A binder for this site on a DUF306 domain-containing protein from Weeksellaceae had to cover nonpolar side chains spread over helix and strand while accommodating the acidic, basic and amide groups among them. Burying hydrocarbon is generally favorable, whereas stripping water from a polar group is costly unless a new partner replaces it.

Target sequence: MKKIVTLFSATILMSFVATSCSTSANTAKLKPKAEVSLSNQNWYLINDNDVVKGLYEKDVMLTIDEANSTVSGFAGCNNFNAAFTKVGGVTSFVNFSETKMACPNMQEEKAFLSMLKNVNRYEITGKELHLYKGNILLMKFKTI

Starting minibinder, 70 residues: MSLKELYRFYREIMRSFLEAIGAPVPESEDDNEETFEEYEKALSENFSPEWAEVFTKSFREQIEEKKAQQ

Co-folded model of the target and the binder:
Amino acid sequence: MKKIVTLFSATILMSFVATSCSTSANTAKLKPKAEVSLSNQNWYLINDNDVVKGLYEKDVMLTIDEANSTVSGFAGCNNFNAAFTKVGGVTSFVNFSETKMACPNMQEEKAFLSMLKNVNRYEITGKELHLYKGNILLMKFKTI
Amino acid sequence: MSLKELYRFYREIMRSFLEAIGAPVPESEDDNEETFEEYEKALSENFSPEWAEVFTKSFREQIEEKKAQQ
């Protein structure tokens, strides 16, 4: 318990040399069908196929449990939990709670959670989870 | 959805990001490319480069895709 609190200021600077690997993806005429289910996957947030990191190079991620109507994950600094609902084809993440660590980059965590609060629909394409507001793509995740 | 409607949706979403962190919000309320660029700049000034890309890259890609359809 006490060991984690004392080293939050450790700087991981090696990630600032982000080489954007914008290789041309194979553009299929149709989106691949889902290869995995929504539930019980570790969904890692991606940017151009690279997994996005939070503090200490931990992956930003979430796991959805449809049977229990829950989502949980790591938002970049704090762990979070929320309710996952799917009513009348409308997907929602509501009733968020987070651990309360004070972190240098709380801005990114707040924006990530704010984006999740905007979600009302999802699609799974291959091993990717795409989260939408209406027809507007907000975020992509992948499972490994 | 029209291009103007896309600009409005993305502006509203990017505004919410800036408000959530207490950052200045661009004054323009237009639904156009110039205002979208103001929000991209505001996000890049308030978030790390990696995270600014996370929040805006798909929006920019969808805007460009819509322009190409017209």

All structures and binding outcomes described here were computational estimates, and none was measured. Each mutant was compared with the working design, the best sequence up to that point. Target residues are labelled as such, and all others belong to the binder.

The replacement W51F made the binder bind the target worse in the prediction. W51, in helix 3, had rested against target L45, V52, V60, E108 and F112. The mutant could not be placed reliably, which suggested that the smaller ring was a poor substitute for the indole.

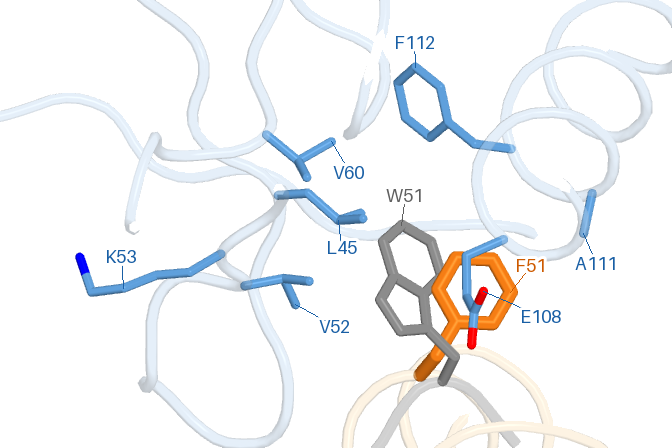
W51F is shown near target L45, V52, V60, E108 and F112, with the old side chain gray, the new one orange and target residues blue. In every panel, a dashed line is a polar contact in that particular model; the discussion ignores those that don't recur across predictions.

With S58I in place, predicted binding was far stronger than for the working design. The helix 3 serine had touched target L137 and hydrogen-bonded to its backbone, whereas isoleucine lay against target L137, M139 and K140. Y10 gained a hydrogen bond to that backbone as Q62 lost one. Broader nonpolar burial probably outweighed the lost bonds, and S58I was carried forward.

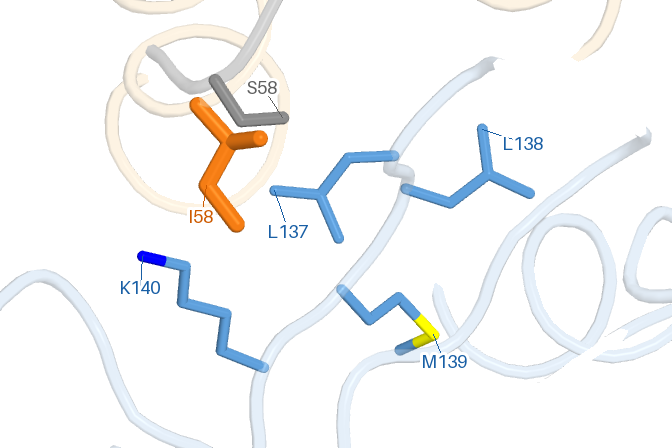
S58I is shown beside target L137, L138, M139 and K140.

In a word, the computed outcome of F47L/V54I was worse. Loop residue 47 still met target Q107, E108 and A111, and residue 54 in helix 3 still met target N47 and V52. Among other shifts, Y10 lost its hydrogen bond, but the contacts did not show which replacement was responsible.

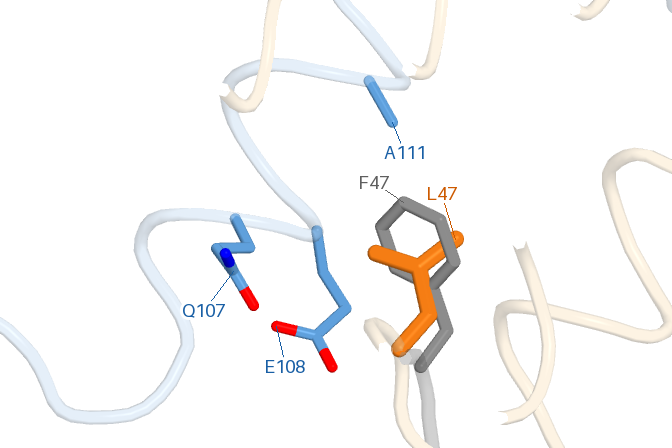
F47L is shown with target Q107, E108 and A111.

The modelled affinity of F59V appeared far lower than that of the working design. F59 had reached from helix 3 to target L138, while valine made no persistent contact, presumably because it was too short.

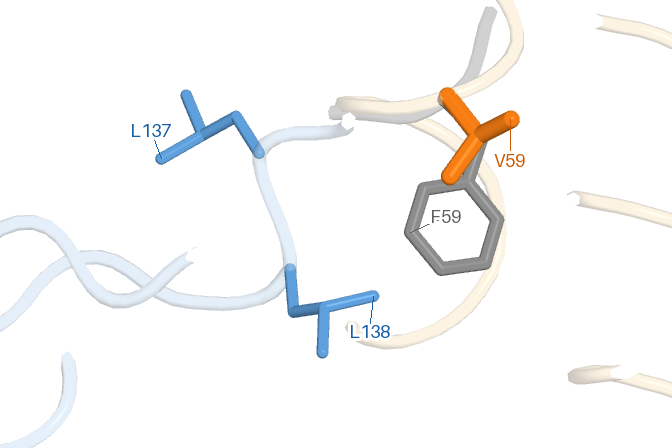
F59V is shown near target L137 and L138.

The W51Y mutant was predicted to bind the target far worse. Tyrosine retained target V52 and E108 but gave up target L45, V60 and F112, and the hydrogen bond from E53 to target N47 disappeared. An aromatic ring alone was apparently insufficient to cover this nonpolar patch.

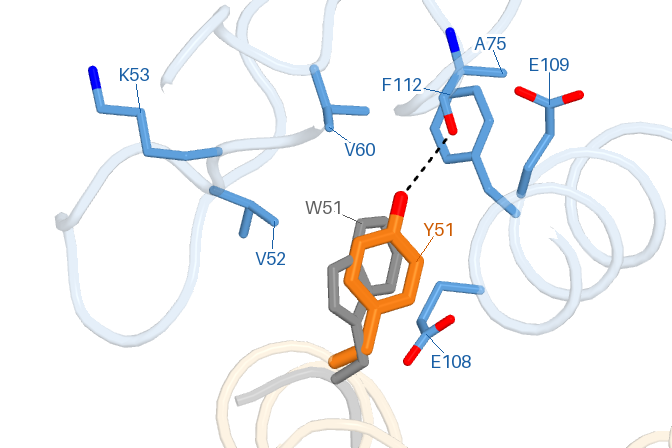
W51Y is shown among target V52, V60, E108 and F112.

W51H made the modelled binding far worse. No dependable bound arrangement emerged, so the new contacts could not be read. Histidine, smaller and more polar than tryptophan, was plausibly ill suited to target L45, V52 and V60.

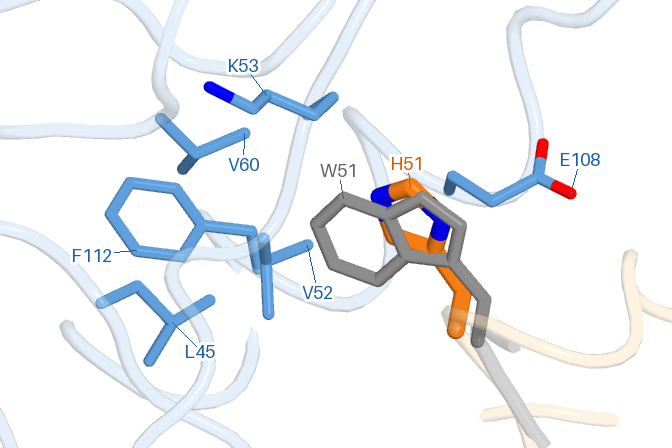
W51H is shown with target L45, V52, V60, E108 and F112.

With F47K in place, computed binding was far weaker, and the position of the binder became uncertain. The phenyl ring had covered target Q107, E108 and A111. A flexible cation seemed unable to replace that flat surface, even with the acidic target E108 nearby.

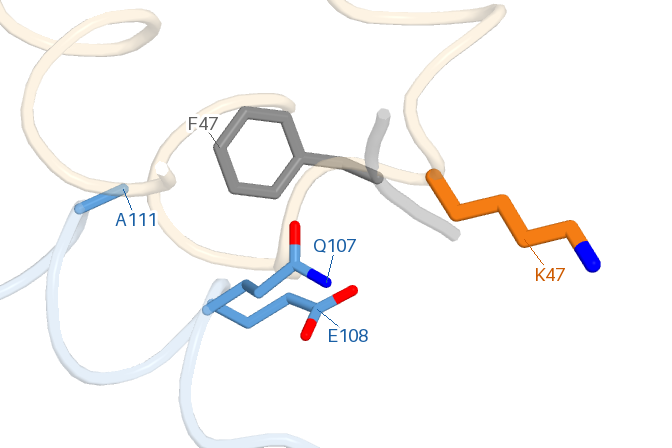
F47K, laid onto the pose of the earlier design, is shown with target Q107, E108 and A111.

Put briefly, the prediction for M1N/W51Y was far worse. The N-terminal methionine had leaned on target I136, whereas asparagine only grazed target N135 and I136. Y51 hydrogen-bonded to the backbone of target E108 but again missed target L45, V60 and F112. The earlier result for W51Y alone suggested that it could account for the decline.

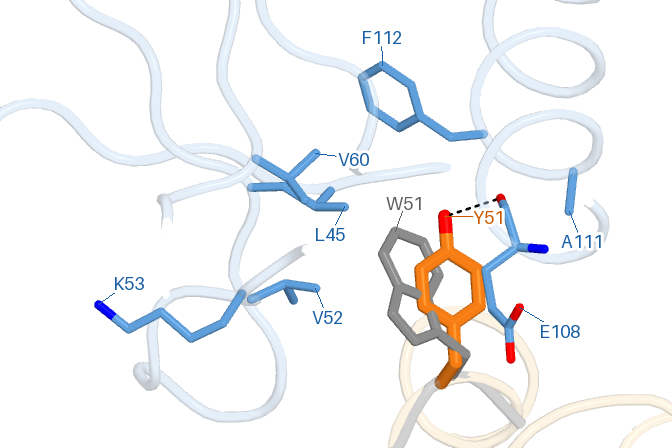
W51Y is shown near target L45, V52, V60, E108 and F112.

The affinity of F9A, as modelled, was higher than that of the working design. Alanine preserved the contact from helix 1 to target I136, and I58 ceased to touch target K140. These contacts did not explain the gain, although the ring was evidently dispensable. F9A joined S58I in the working design.

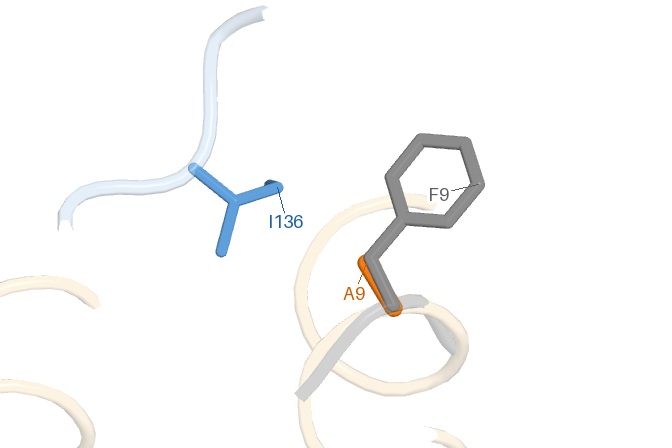
F9A is shown beside target I136.

The A20T/F59V mutant was expected to bind worse. Residue 20 in helix 1 only brushed target K110 and S114, whether alanine or threonine. V59 again lost target L138, and F55 lost target F112. Given its behavior alone, F59V was the likelier cause.

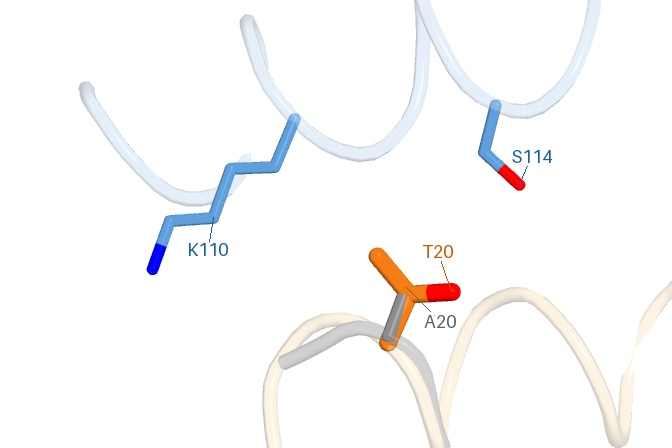
A20T is shown near target K110 and S114.

W51F, now introduced alongside F9A/S58I, made predicted binding far worse. Phenylalanine lay against target E108 and A111, out of contact with target L45, V52, V60 and F112. F55 also lost target A111 and F112, and F59 lost target L138, suggesting that the indole helped to seat the rest of helix 3.

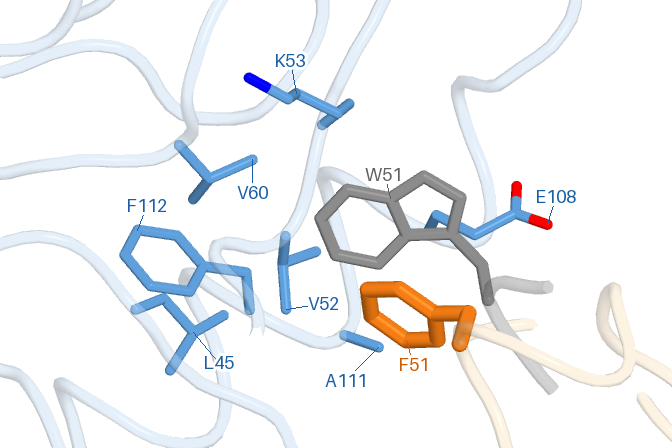
W51F is shown among target L45, V52, V60, E108, A111 and F112.

With M1Y/I58Y in place, modelled binding was far weaker. Y1 kept target I136, and Y58 added target K140 to target L137 and M139. However, Y10 lost its hydrogen bond and K57 no longer lay against target D48. The bulky ring at position 58 may have displaced its neighbors, but neither replacement was tested alone.

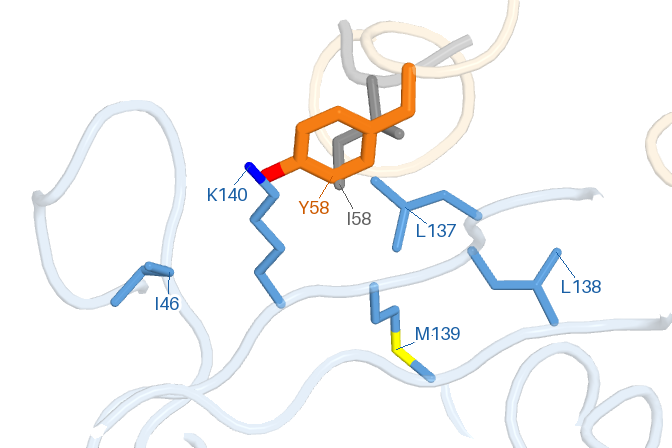
I58Y is shown with target L137, L138, M139 and K140.

In short, the computed result for Y10W/W51E was far worse, and no reliable complex was obtained. Tryptophan lacked the hydroxyl with which Y10, in helix 1 beside target I136, presumably bonded to the backbone of target L137. Glutamate brought a negative charge to a position that had faced nonpolar residues and target E108. Either could have contributed.

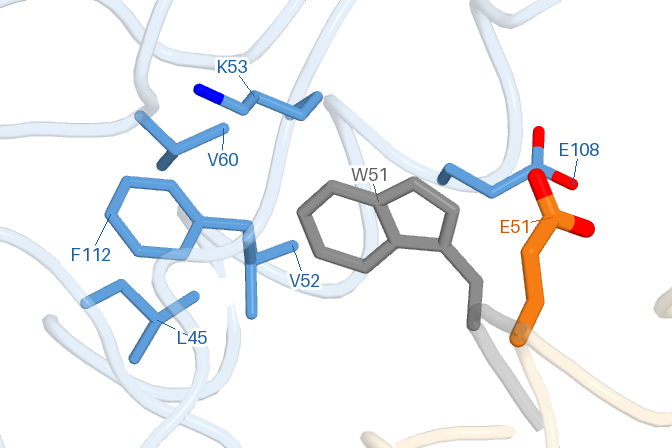
W51E, laid onto the pose of the earlier design, is shown with target L45, V52, V60 and E108.

The predicted affinity of A9L seemed about the same as that of the working design. Leucine touched target I136 just as alanine had, and nothing else changed. The extra hydrocarbon apparently offered no advantage, and A9 was retained.

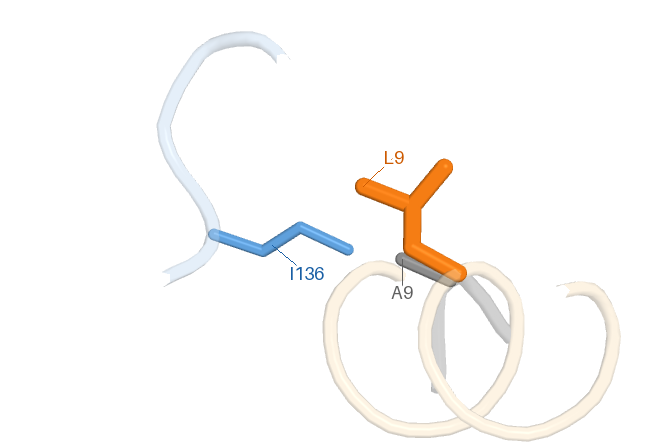
A9L is shown next to target I136.

The A9I/W51L mutant was computed to bind far worse. I9 maintained the contact with target I136, but L51 kept only target E108 from the former partners of the indole. Position 51 was the more probable source of the loss, although A9I was not isolated.

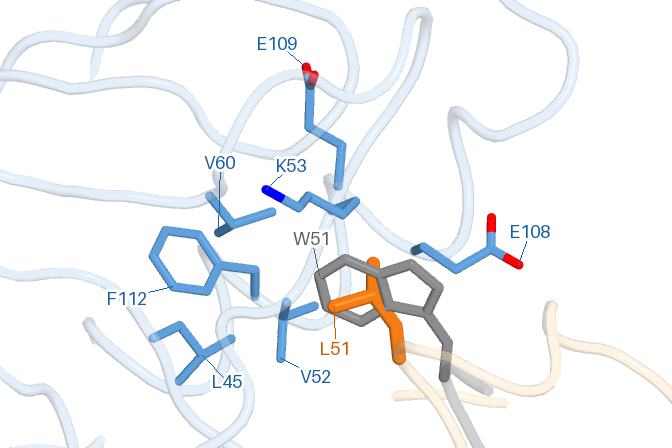
W51L is shown near target L45, V52, V60, E108 and F112.

I13V/E53S made the design bind better in the prediction. In helix 1, V13 kept target L138 and added target N118, while S16 gained a hydrogen bond to target N118 and F17 met target S114. In helix 3, S53 kept the hydrogen bond to target N47 without the packing that glutamate had supplied, and W51 lost target F112. Helix 1 may have settled closer, but the credit could not be divided. Both replacements were carried forward.

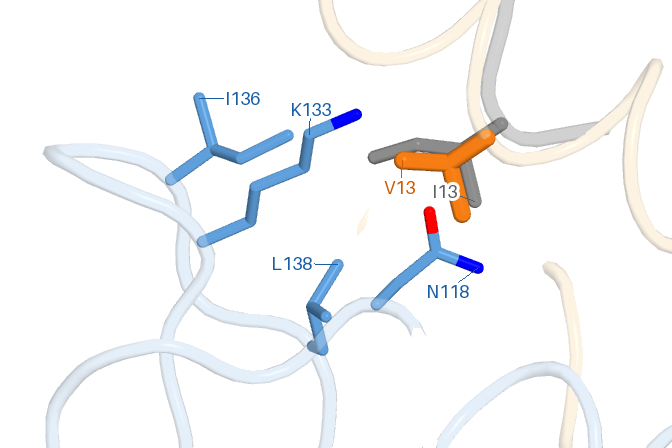
I13V is shown with target N118, K133, I136 and L138.

With S53N in place, expected binding was about the same as for the working design. Asparagine, like serine, hydrogen-bonded to target N47, and S16 gained a bond to target S114. Either neutral polar side chain seemed adequate, and S53 was kept.

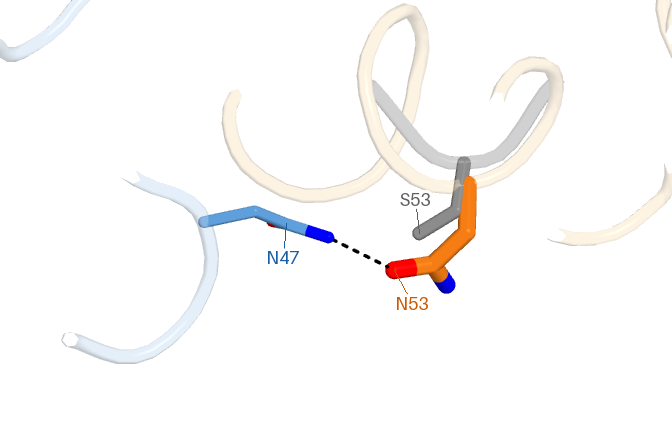
S53N is shown beside target N47.

Summed up briefly, the modelled outcome of W51D was far worse. Aspartate lost target L45, V52 and V60 and remained against target E108, bringing like charges together. Repulsion probably compounded the loss of nonpolar burial.

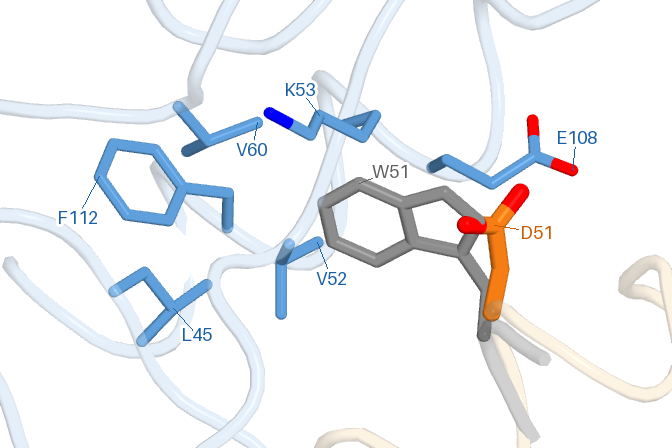
W51D is shown among target L45, V52, V60, E108 and F112.

The best design overall was F9A/I13V/E53S/S58I, which had a confidently modelled interface and was predicted to bind far better than the start.

Final sequence: MSLKELYRAYREVMRSFLEAIGAPVPESEDDNEETFEEYEKALSENFSPEWASVFTKIFREQIEEKKAQQ

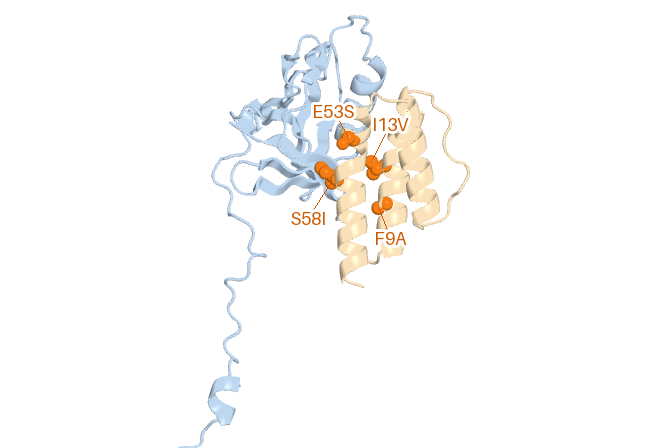
The whole final complex is shown with the target pale blue, the binder pale orange and the side chains that differ from the start as orange spheres.

The predictions favored large aromatic side chains in and just before helix 3: W51 against target L45, V52, V60 and E108, F47 over target Q107, E108 and A111, and F59 reaching target L138. They also favored isoleucine over serine at position 58, facing target L137 and M139. F17 and F55 covered the target helix around M115, although neither was varied. Along helix 1, modest aliphatic residues sufficed, with alanine or leucine at position 9 and valine at position 13. The preferred design kept hydrogen bonds from Y10 to the backbone of target L137, from S16 to target N118 and from a neutral polar residue at position 53 to target N47, along with a salt bridge from K57 to target D48. The changes to avoid, by these predictions, were any smaller or charged substitute for W51, including the other aromatics, lysine at position 47 and valine at position 59. Tyrosine at position 58 and the pair F47L/V54I were also disfavored, though only on the evidence of double mutants.